The starting design is a nanobody against a colicin immunity domain-containing protein from Amycolatopsis. It lies across a mostly helical surface, which it touches with all three CDR loops and part of its framework.

Target: MSTRDRPARRDLVGYVELIDRFVGREIDAGLFEAEYLRMVKDDEVMHGDPAFGAIDELFFHVDEYFVLPDASADDRARAEEALRARARAAGEKLRVLRTQPRNLDVS

Starting nanobody: QVQLVESGGGLVQAGGSLRLSCAASGSIFDIYSMGWYRQAPGKQRELVAVIRSNGRTRYADSVEGRSTISSDNAKNTVYLQLSSLKPEDTAVYYCNAKSLIEGGILRTVRYWGQGTQVTVSS

Structure prediction before any mutation:
Amino acid sequence: MSTRDRPARRDLVGYVELIDRFVGREIDAGLFEAEYLRMVKDDEVMHGDPAFGAIDELFFHVDEYFVLPDASADDRARAEEALRARARAAGEKLRVLRTQPRNLDVS
Amino acid sequence: QVQLVESGGGLVQAGGSLRLSCAASGSIFDIYSMGWYRQAPGKQRELVAVIRSNGRTRYADSVEGRSTISSDNAKNTVYLQLSSLKPEDTAVYYCNAKSLIEGGILRTVRYWGQGTQVTVSS
């Protein structure tokens, strides 16, 4: 059950939308990295678990994301697809949390 | 501009310990994380450990339980303590800092040290 004092759900929309654009290939990994880091840096909401866990886990995968300037095409693709897989997993978790906007009356 | 200077590498016997240091200077205000990567001959550079400006850390599975990353913010220095060293830990270890630059086009910038060799003999 979500807590009555936590506004975490409204703040999750931005994360889900950004993640969906990267997973859907509307933006590249570089832009996703910069925007995700900015969103986390500017986030003043104290998210409860599991929302905090999902946001923080993806942040570390974004922080790990690394491609040398002279990396092969295969290495670049592998790194980007690994990050996209992590983003997809985080997005699925956050999407579920967003769709539970109140204490469930019955589901 | 950020400059990173590593120290603490060297030759050590298996089972031993080393402490690597990385001092940052220059435009350090924008740094949001620092960490250590390593590269063994013929392999890709890989993460070892990272510490965010809020103190949170993460470790590669291969070194979890045998490593500790920490920071001394007064000295703008990050440390990596490695213990129970194995020959497979032999690599060049690179300090890394990451900054988020918000002027103009939003972007990230990565800075690297020149690396310090760690060699673990059996």

Residues are numbered sequentially along each chain, not by an antibody scheme. The binder's CDR2 covers the target's Phe52, Phe59 and Phe60 and pairs arginines with nearby acids. CDR3 runs along the target's Glu33 to Arg38 and reaches Asp63, while the framework rests on target Glu64 and Phe66. All structures and effects on binding here are computed, not measured. Each variant is compared with the template, the best design up to that point.

What does Arg56→Leu + Leu100→Ile do? The CDR2 arginine rests on the target's Phe52 and Phe60, the CDR3 leucine on its Ala34 and Arg38. The pair is predicted to impair binding. Leu56 only grazes target Asp56, and Ile100 trades Ala34 for Leu37. Lost aromatic packing may matter, but this variant cannot separate the substitutions.

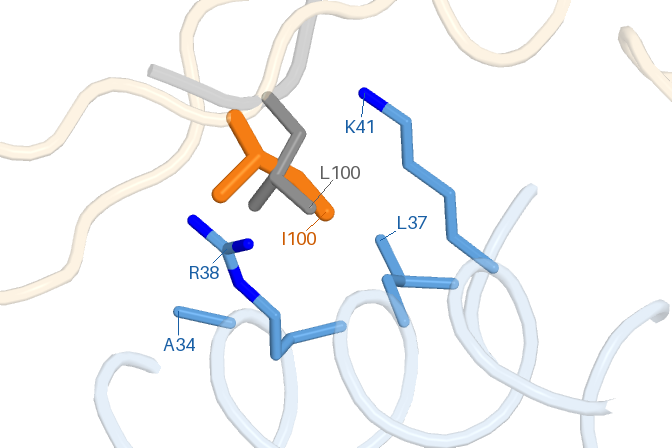
Leu100→Ile beside target Ala34, Leu37, Arg38 and Lys41, with the old side chain gray, the new one orange and the target's residues blue. Dashes in these pictures mark polar contacts in a single prediction; the text follows the consensus of the predictions, so the two can differ.

How about Leu106→Asn, where the leucine lies against the target's Ala34, Glu35 and Arg38? The modelled interaction gets weaker. Asparagine hydrogen-bonds to Glu35 and keeps Arg38 but leaves Ala34, so a polar bond seems a poor exchange for the leucine's nonpolar fit.

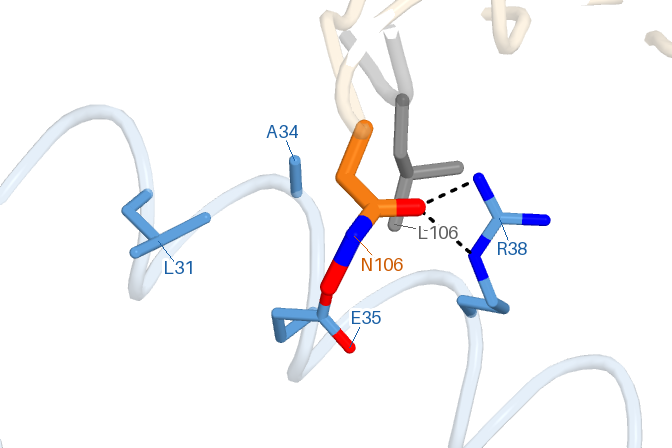
Leu106→Asn with target Leu31, Ala34, Glu35 and Arg38.

In CDR1, Tyr32 leans on the target's Leu37 and Phe59. What follows from Tyr32→Asp? Predicted binding is essentially unchanged, and the template stays. Aspartate just brushes target Leu37 and Lys41, while binder Lys98 gains a salt bridge to target Glu33. The ring appears dispensable.

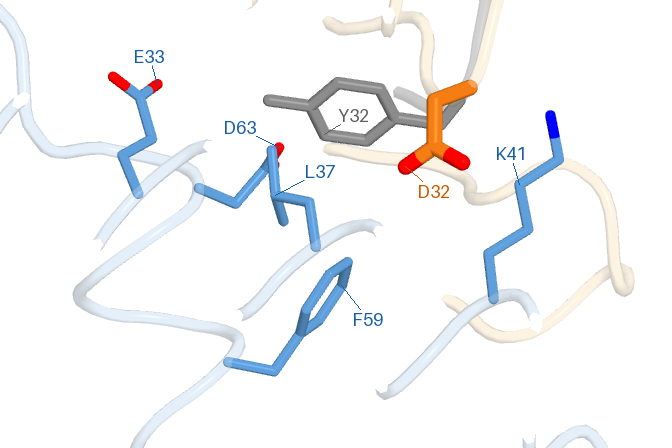
Tyr32→Asp with target Glu33, Leu37, Lys41, Phe59 and Asp63.

The binder's Glu102 hardly reaches target Lys41. What would Glu102→Trp change? It is computed to be unfavorable. Tryptophan only skims target Arg38, and binder Leu100 and Thr108 both lose target Ala34. Removing an acid near basic residues, or unsettling CDR3, could be responsible.

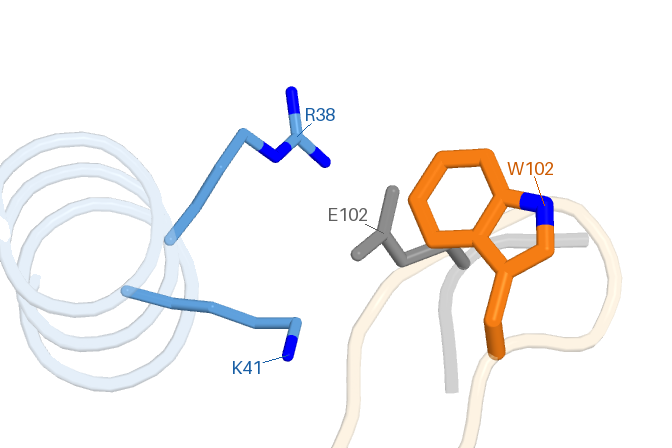
Glu102→Trp with target Arg38 and Lys41.

What of Arg58→Val, replacing a CDR2 arginine that pairs with target Glu57 and lies on Phe60? This is a poorer predicted binder. Valine keeps Phe60 but loses the salt bridge, and binder Val50 and Arg52 come off that ring as Leu47 moves onto it. The short side chain may cover this patch less well.

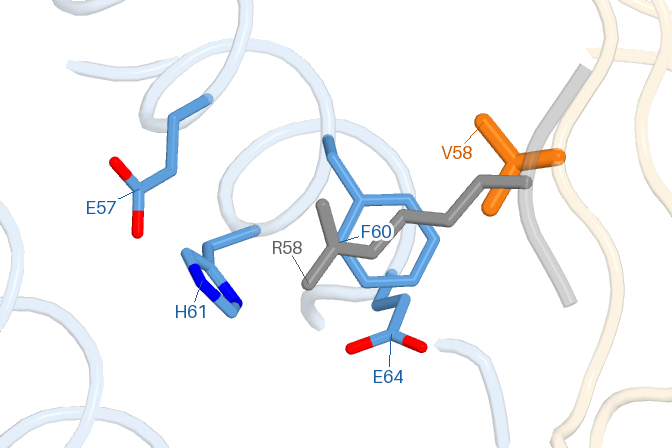
Arg58→Val with target Glu57, Phe60, His61 and Glu64.

How does Arg56→Phe + Leu100→Trp fare, with aromatics replacing the residues on target Phe52 and Phe60 and on Ala34 and Arg38? The modelled interaction weakens. Phe56 meets the target's His47 and Phe52, Trp100 moves to its Leu37 and Lys41, and binder Ser33 loses its hydrogen bond to target Asp63. Either ring might be disturbing the fit.

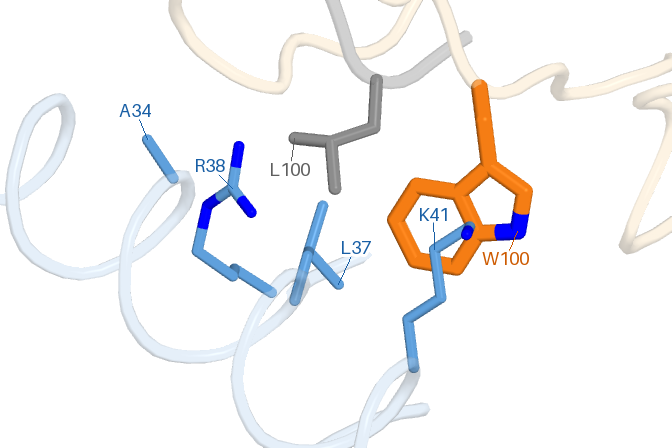
Leu100→Trp with target Ala34, Leu37, Arg38 and Lys41.

And Tyr32→Ser, which also removes the ring from target Leu37 and Phe59? It is predicted to improve binding and becomes the template. Serine scarcely touches either residue, but binder Asp30 and the Ile31 backbone now engage target Lys41. Binder Lys98 shifts its salt bridge from target Asp63 to Glu33, which binder Arg110 releases. A small, neutral residue may let CDR1 settle in a way aspartate does not.

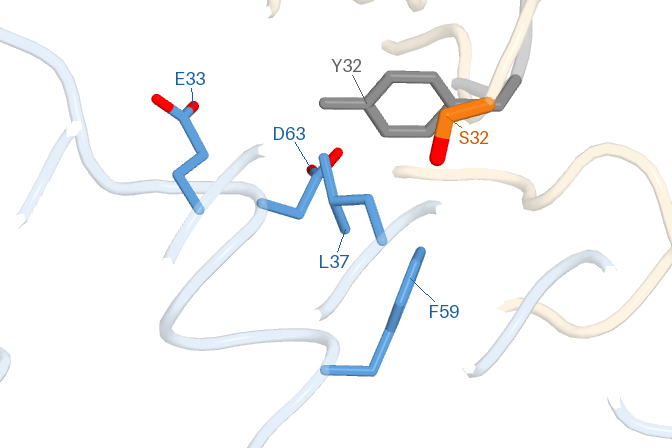
Tyr32→Ser with target Glu33, Leu37, Phe59 and Asp63.

The binder's Thr108 hydrogen-bonds to target Glu33 and sits against it and Ala34. What happens with Thr108→Lys? The substitution is computed to be unfavorable. Lysine pairs with Glu33 and bonds to the target backbone at Val62, Asp63 and Tyr65, but binder Lys98 loses its Glu33 bridge and CDR1 loses its links to target Lys41. The two binder lysines probably compete for one site.

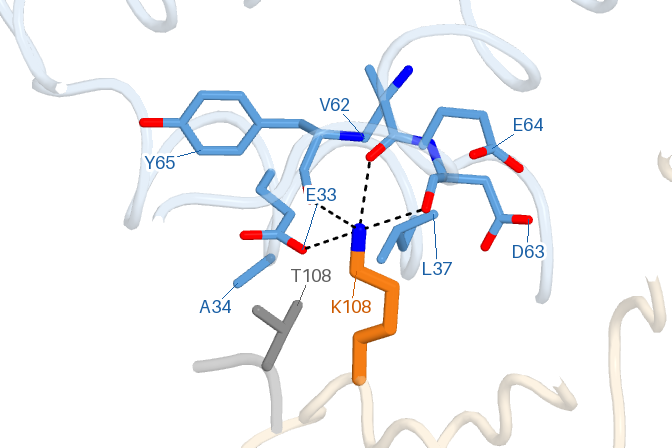
Thr108→Lys with target Glu33, Ala34, Leu37 and Val62 through Tyr65.

What comes of Arg56→Gly + Arg58→Ile? These arginines now pair with target Asp56 and Glu57 and rest on Phe52 and Phe60, respectively. Predicted binding stays about level, so the template is kept. The pose shifts: Gly56 contributes little contact, Ile58 lies on target Asp56, Glu57 and Phe60, and the framework reaches target Val67 and Pro69. New packing may offset the lost salt bridges.

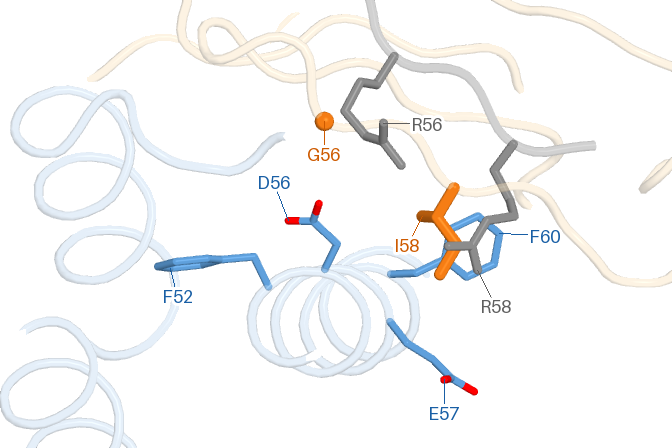
Arg56→Gly + Arg58→Ile with target Phe52, Asp56, Glu57 and Phe60.

What does Thr108→Ala bring, at the residue hydrogen-bonded to target Glu33 and nestled against Ala34? The modelled interaction gets stronger, and this is the new template. Alanine keeps the packing without the hydrogen bond, while binder Asp30 and Glu102 lose salt bridges to target Lys41 and Arg38. The contacts do not explain the gain, though a small side chain may leave Glu33 freer for binder Lys98.

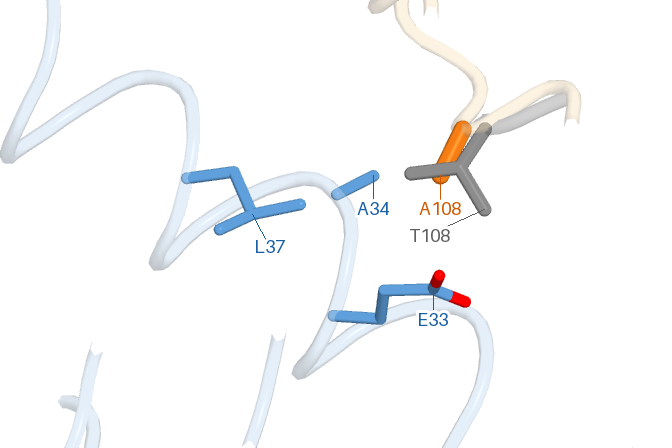
Thr108→Ala with target Glu33, Ala34 and Leu37.

The binder's Val50 touches target Phe60, and Leu106 covers target Ala34, Glu35 and Arg38. Where does Val50→Ser + Leu106→Phe lead? It is predicted to impair binding severely. Ser50 leaves Phe60, Phe106 keeps the leucine's partners, and binder Ile31 loses its backbone bond to target Lys41. Lost nonpolar cover and added bulk are both plausible causes.

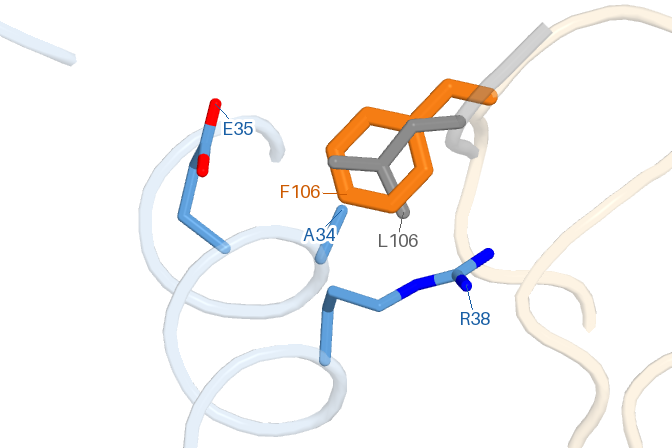
Leu106→Phe with target Ala34, Glu35 and Arg38.

What about Arg107→Glu + Arg110→Asp? Arg107 only brushes target Ala34, while Arg110 bonds to the target backbone at Asp63 and Tyr65 and lies on Phe66. The variant is a better predicted binder, and both substitutions carry forward. Glu107 remains peripheral, and Asp110 sits near the like-charged target Glu33. Binder Asp30 regains its bridge to target Lys41, and binder Arg45 settles on Phe66. The local contacts offer no clear explanation, and neither substitution can be credited alone.

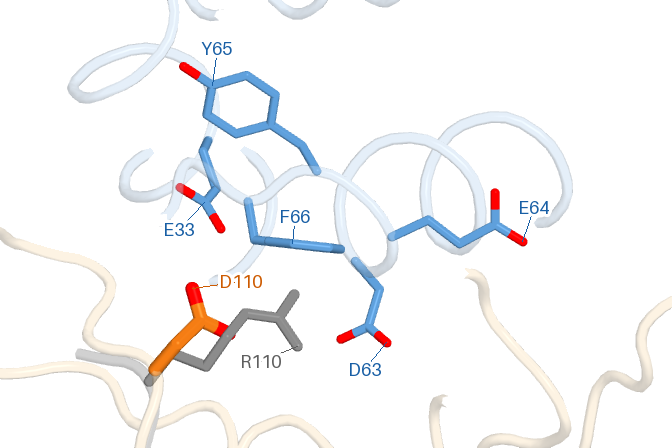
Arg110→Asp with target Glu33 and Asp63 through Phe66.

What does Leu106→Phe do by itself, at the site over target Ala34, Glu35 and Arg38? The modelled interaction gets much weaker. Phenylalanine retains only Arg38, which loses its salt bridge to binder Glu102. The ring probably fits this surface badly, and could account for much of the loss seen alongside Val50→Ser.

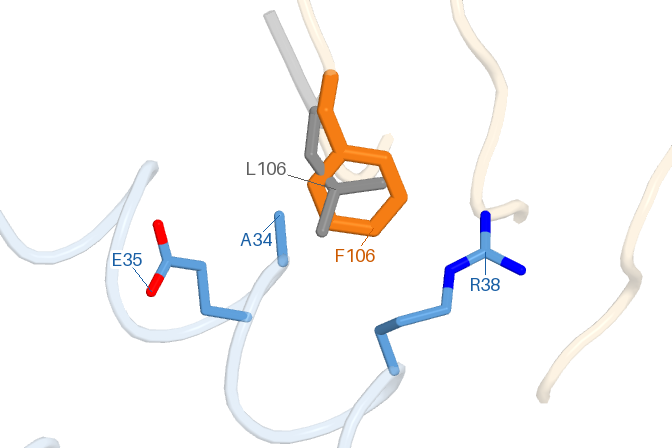
Leu106→Phe alone, with target Ala34, Glu35 and Arg38.

The binder's Lys98 lies among target Glu33, Leu37 and Asp63, pairing with Glu33 and bonding to the Tyr65 backbone. What is the effect of Lys98→His? It is computed to be strongly unfavorable. The binder can no longer be placed with confidence, so new contacts cannot be read. Shorter and mostly uncharged, histidine presumably cannot serve this acidic site.

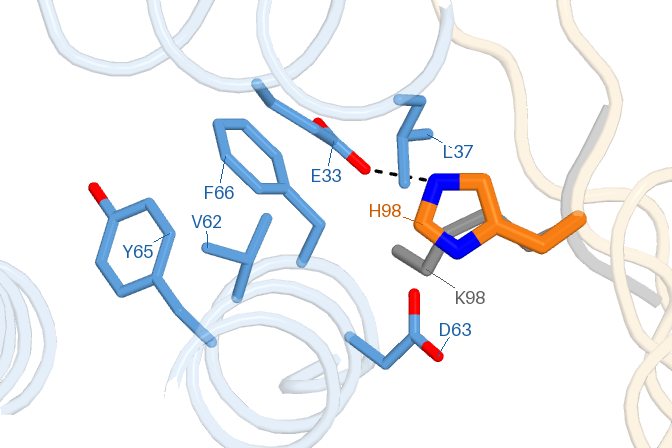
Lys98→His with target Glu33, Leu37, Val62, Asp63, Tyr65 and Phe66.

How does Leu100→Ile behave alone, now that the leucine rests on target Leu37 and Arg38? It is predicted to impair binding. Isoleucine keeps both partners, but binder Ile31 loses its backbone bond to target Lys41. Branching closer to the main chain may disturb the neighboring loop.

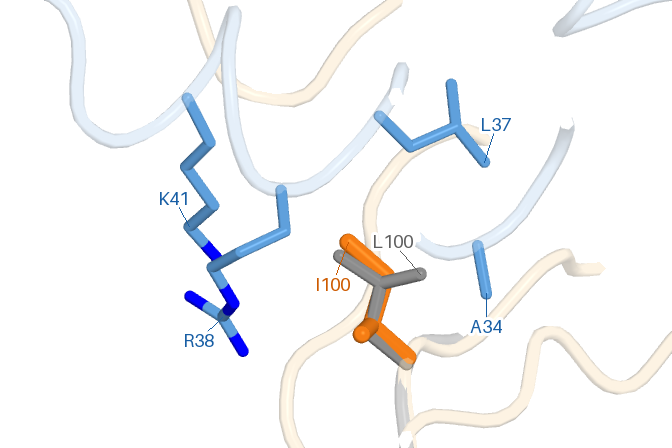
Leu100→Ile alone, with target Ala34, Leu37, Arg38 and Lys41.

The binder's Glu102 now pairs with target Arg38, and Leu106 still spans target Ala34, Glu35 and Arg38. What results from Glu102→Tyr + Leu106→Arg? This is a far poorer predicted binder. Tyr102 finds no lasting contact, and Arg106 pairs with Glu35 but lies close to Arg38. Removing that target arginine's partner while adding a positive neighbor is a likely cost, though the shares are unknown.

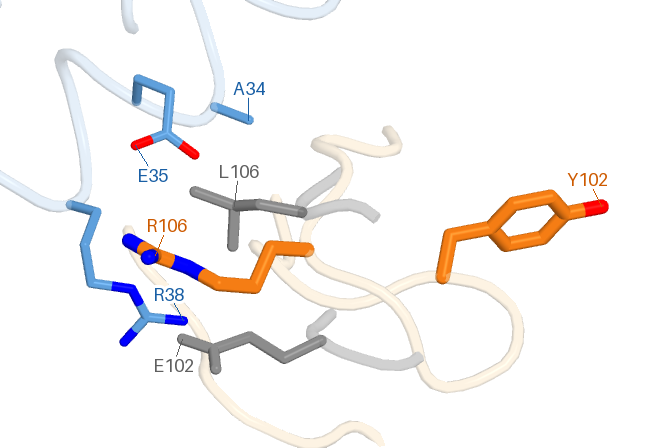
Glu102→Tyr + Leu106→Arg with target Ala34, Glu35 and Arg38.

What happens with Ser32→Tyr + Lys98→Ile? The serine lightly touches target Leu37 and Phe59, and the lysine engages target Glu33, Leu37, Asp63 and Tyr65. The modelled interaction gets far weaker. The binder adopts a different pose, with Tyr32 on target Arg78, Ala79 and Ala82, and Ile98 on Ala82 and Arg86. Since the starting design held the original site with tyrosine, losing the lysine is the likelier cause.

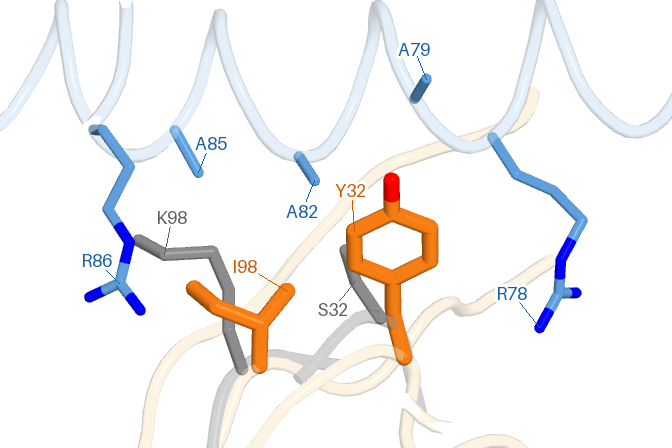
Ser32→Tyr + Lys98→Ile with target Arg78, Ala79, Ala82, Ala85 and Arg86, the template overlaid on the variant's pose.

The best design overall carries Tyr32→Ser + Arg107→Glu + Thr108→Ala + Arg110→Asp. It is a far better predicted binder than the start, with a moderately confident modelled interface.

Final nanobody: QVQLVESGGGLVQAGGSLRLSCAASGSIFDISSMGWYRQAPGKQRELVAVIRSNGRTRYADSVEGRSTISSDNAKNTVYLQLSSLKPEDTAVYYCNAKSLIEGGILEAVDYWGQGTQVTVSS

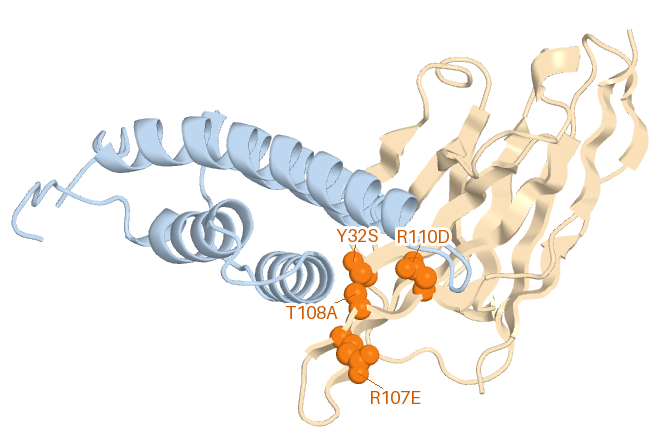
The final complex, with the target pale blue, the binder pale orange and the side chains that differ from the start as orange spheres.

What, then, does this target want? The predictions favor lysine at binder position 98, reaching the target's Glu33, Asp63 and Tyr65 backbone, and leucines at 100 and 106 along its helix from Ala34 to Arg38. They favor a small, neutral side chain at binder positions 32 and 108, and the acidic pair at 107 and 110, tested only together. In the final model, binder Asp30 and Glu102 meet the charges of target Lys41 and Arg38, while the framework covers target Phe66. Binder Val50 and arginines 52, 56 and 58 cover the target's aromatic and acidic patch around Phe60, although the last two can be exchanged together in a shifted pose.

The predictions argue against replacing binder Lys98, crowding it with a lysine at 108, putting aromatics at 102, shortening Arg58 to valine alone, or trading either CDR3 leucine even for another hydrophobic residue. Here a new salt bridge or hydrogen bond appears to be worth little if it unsettles the contacts around it.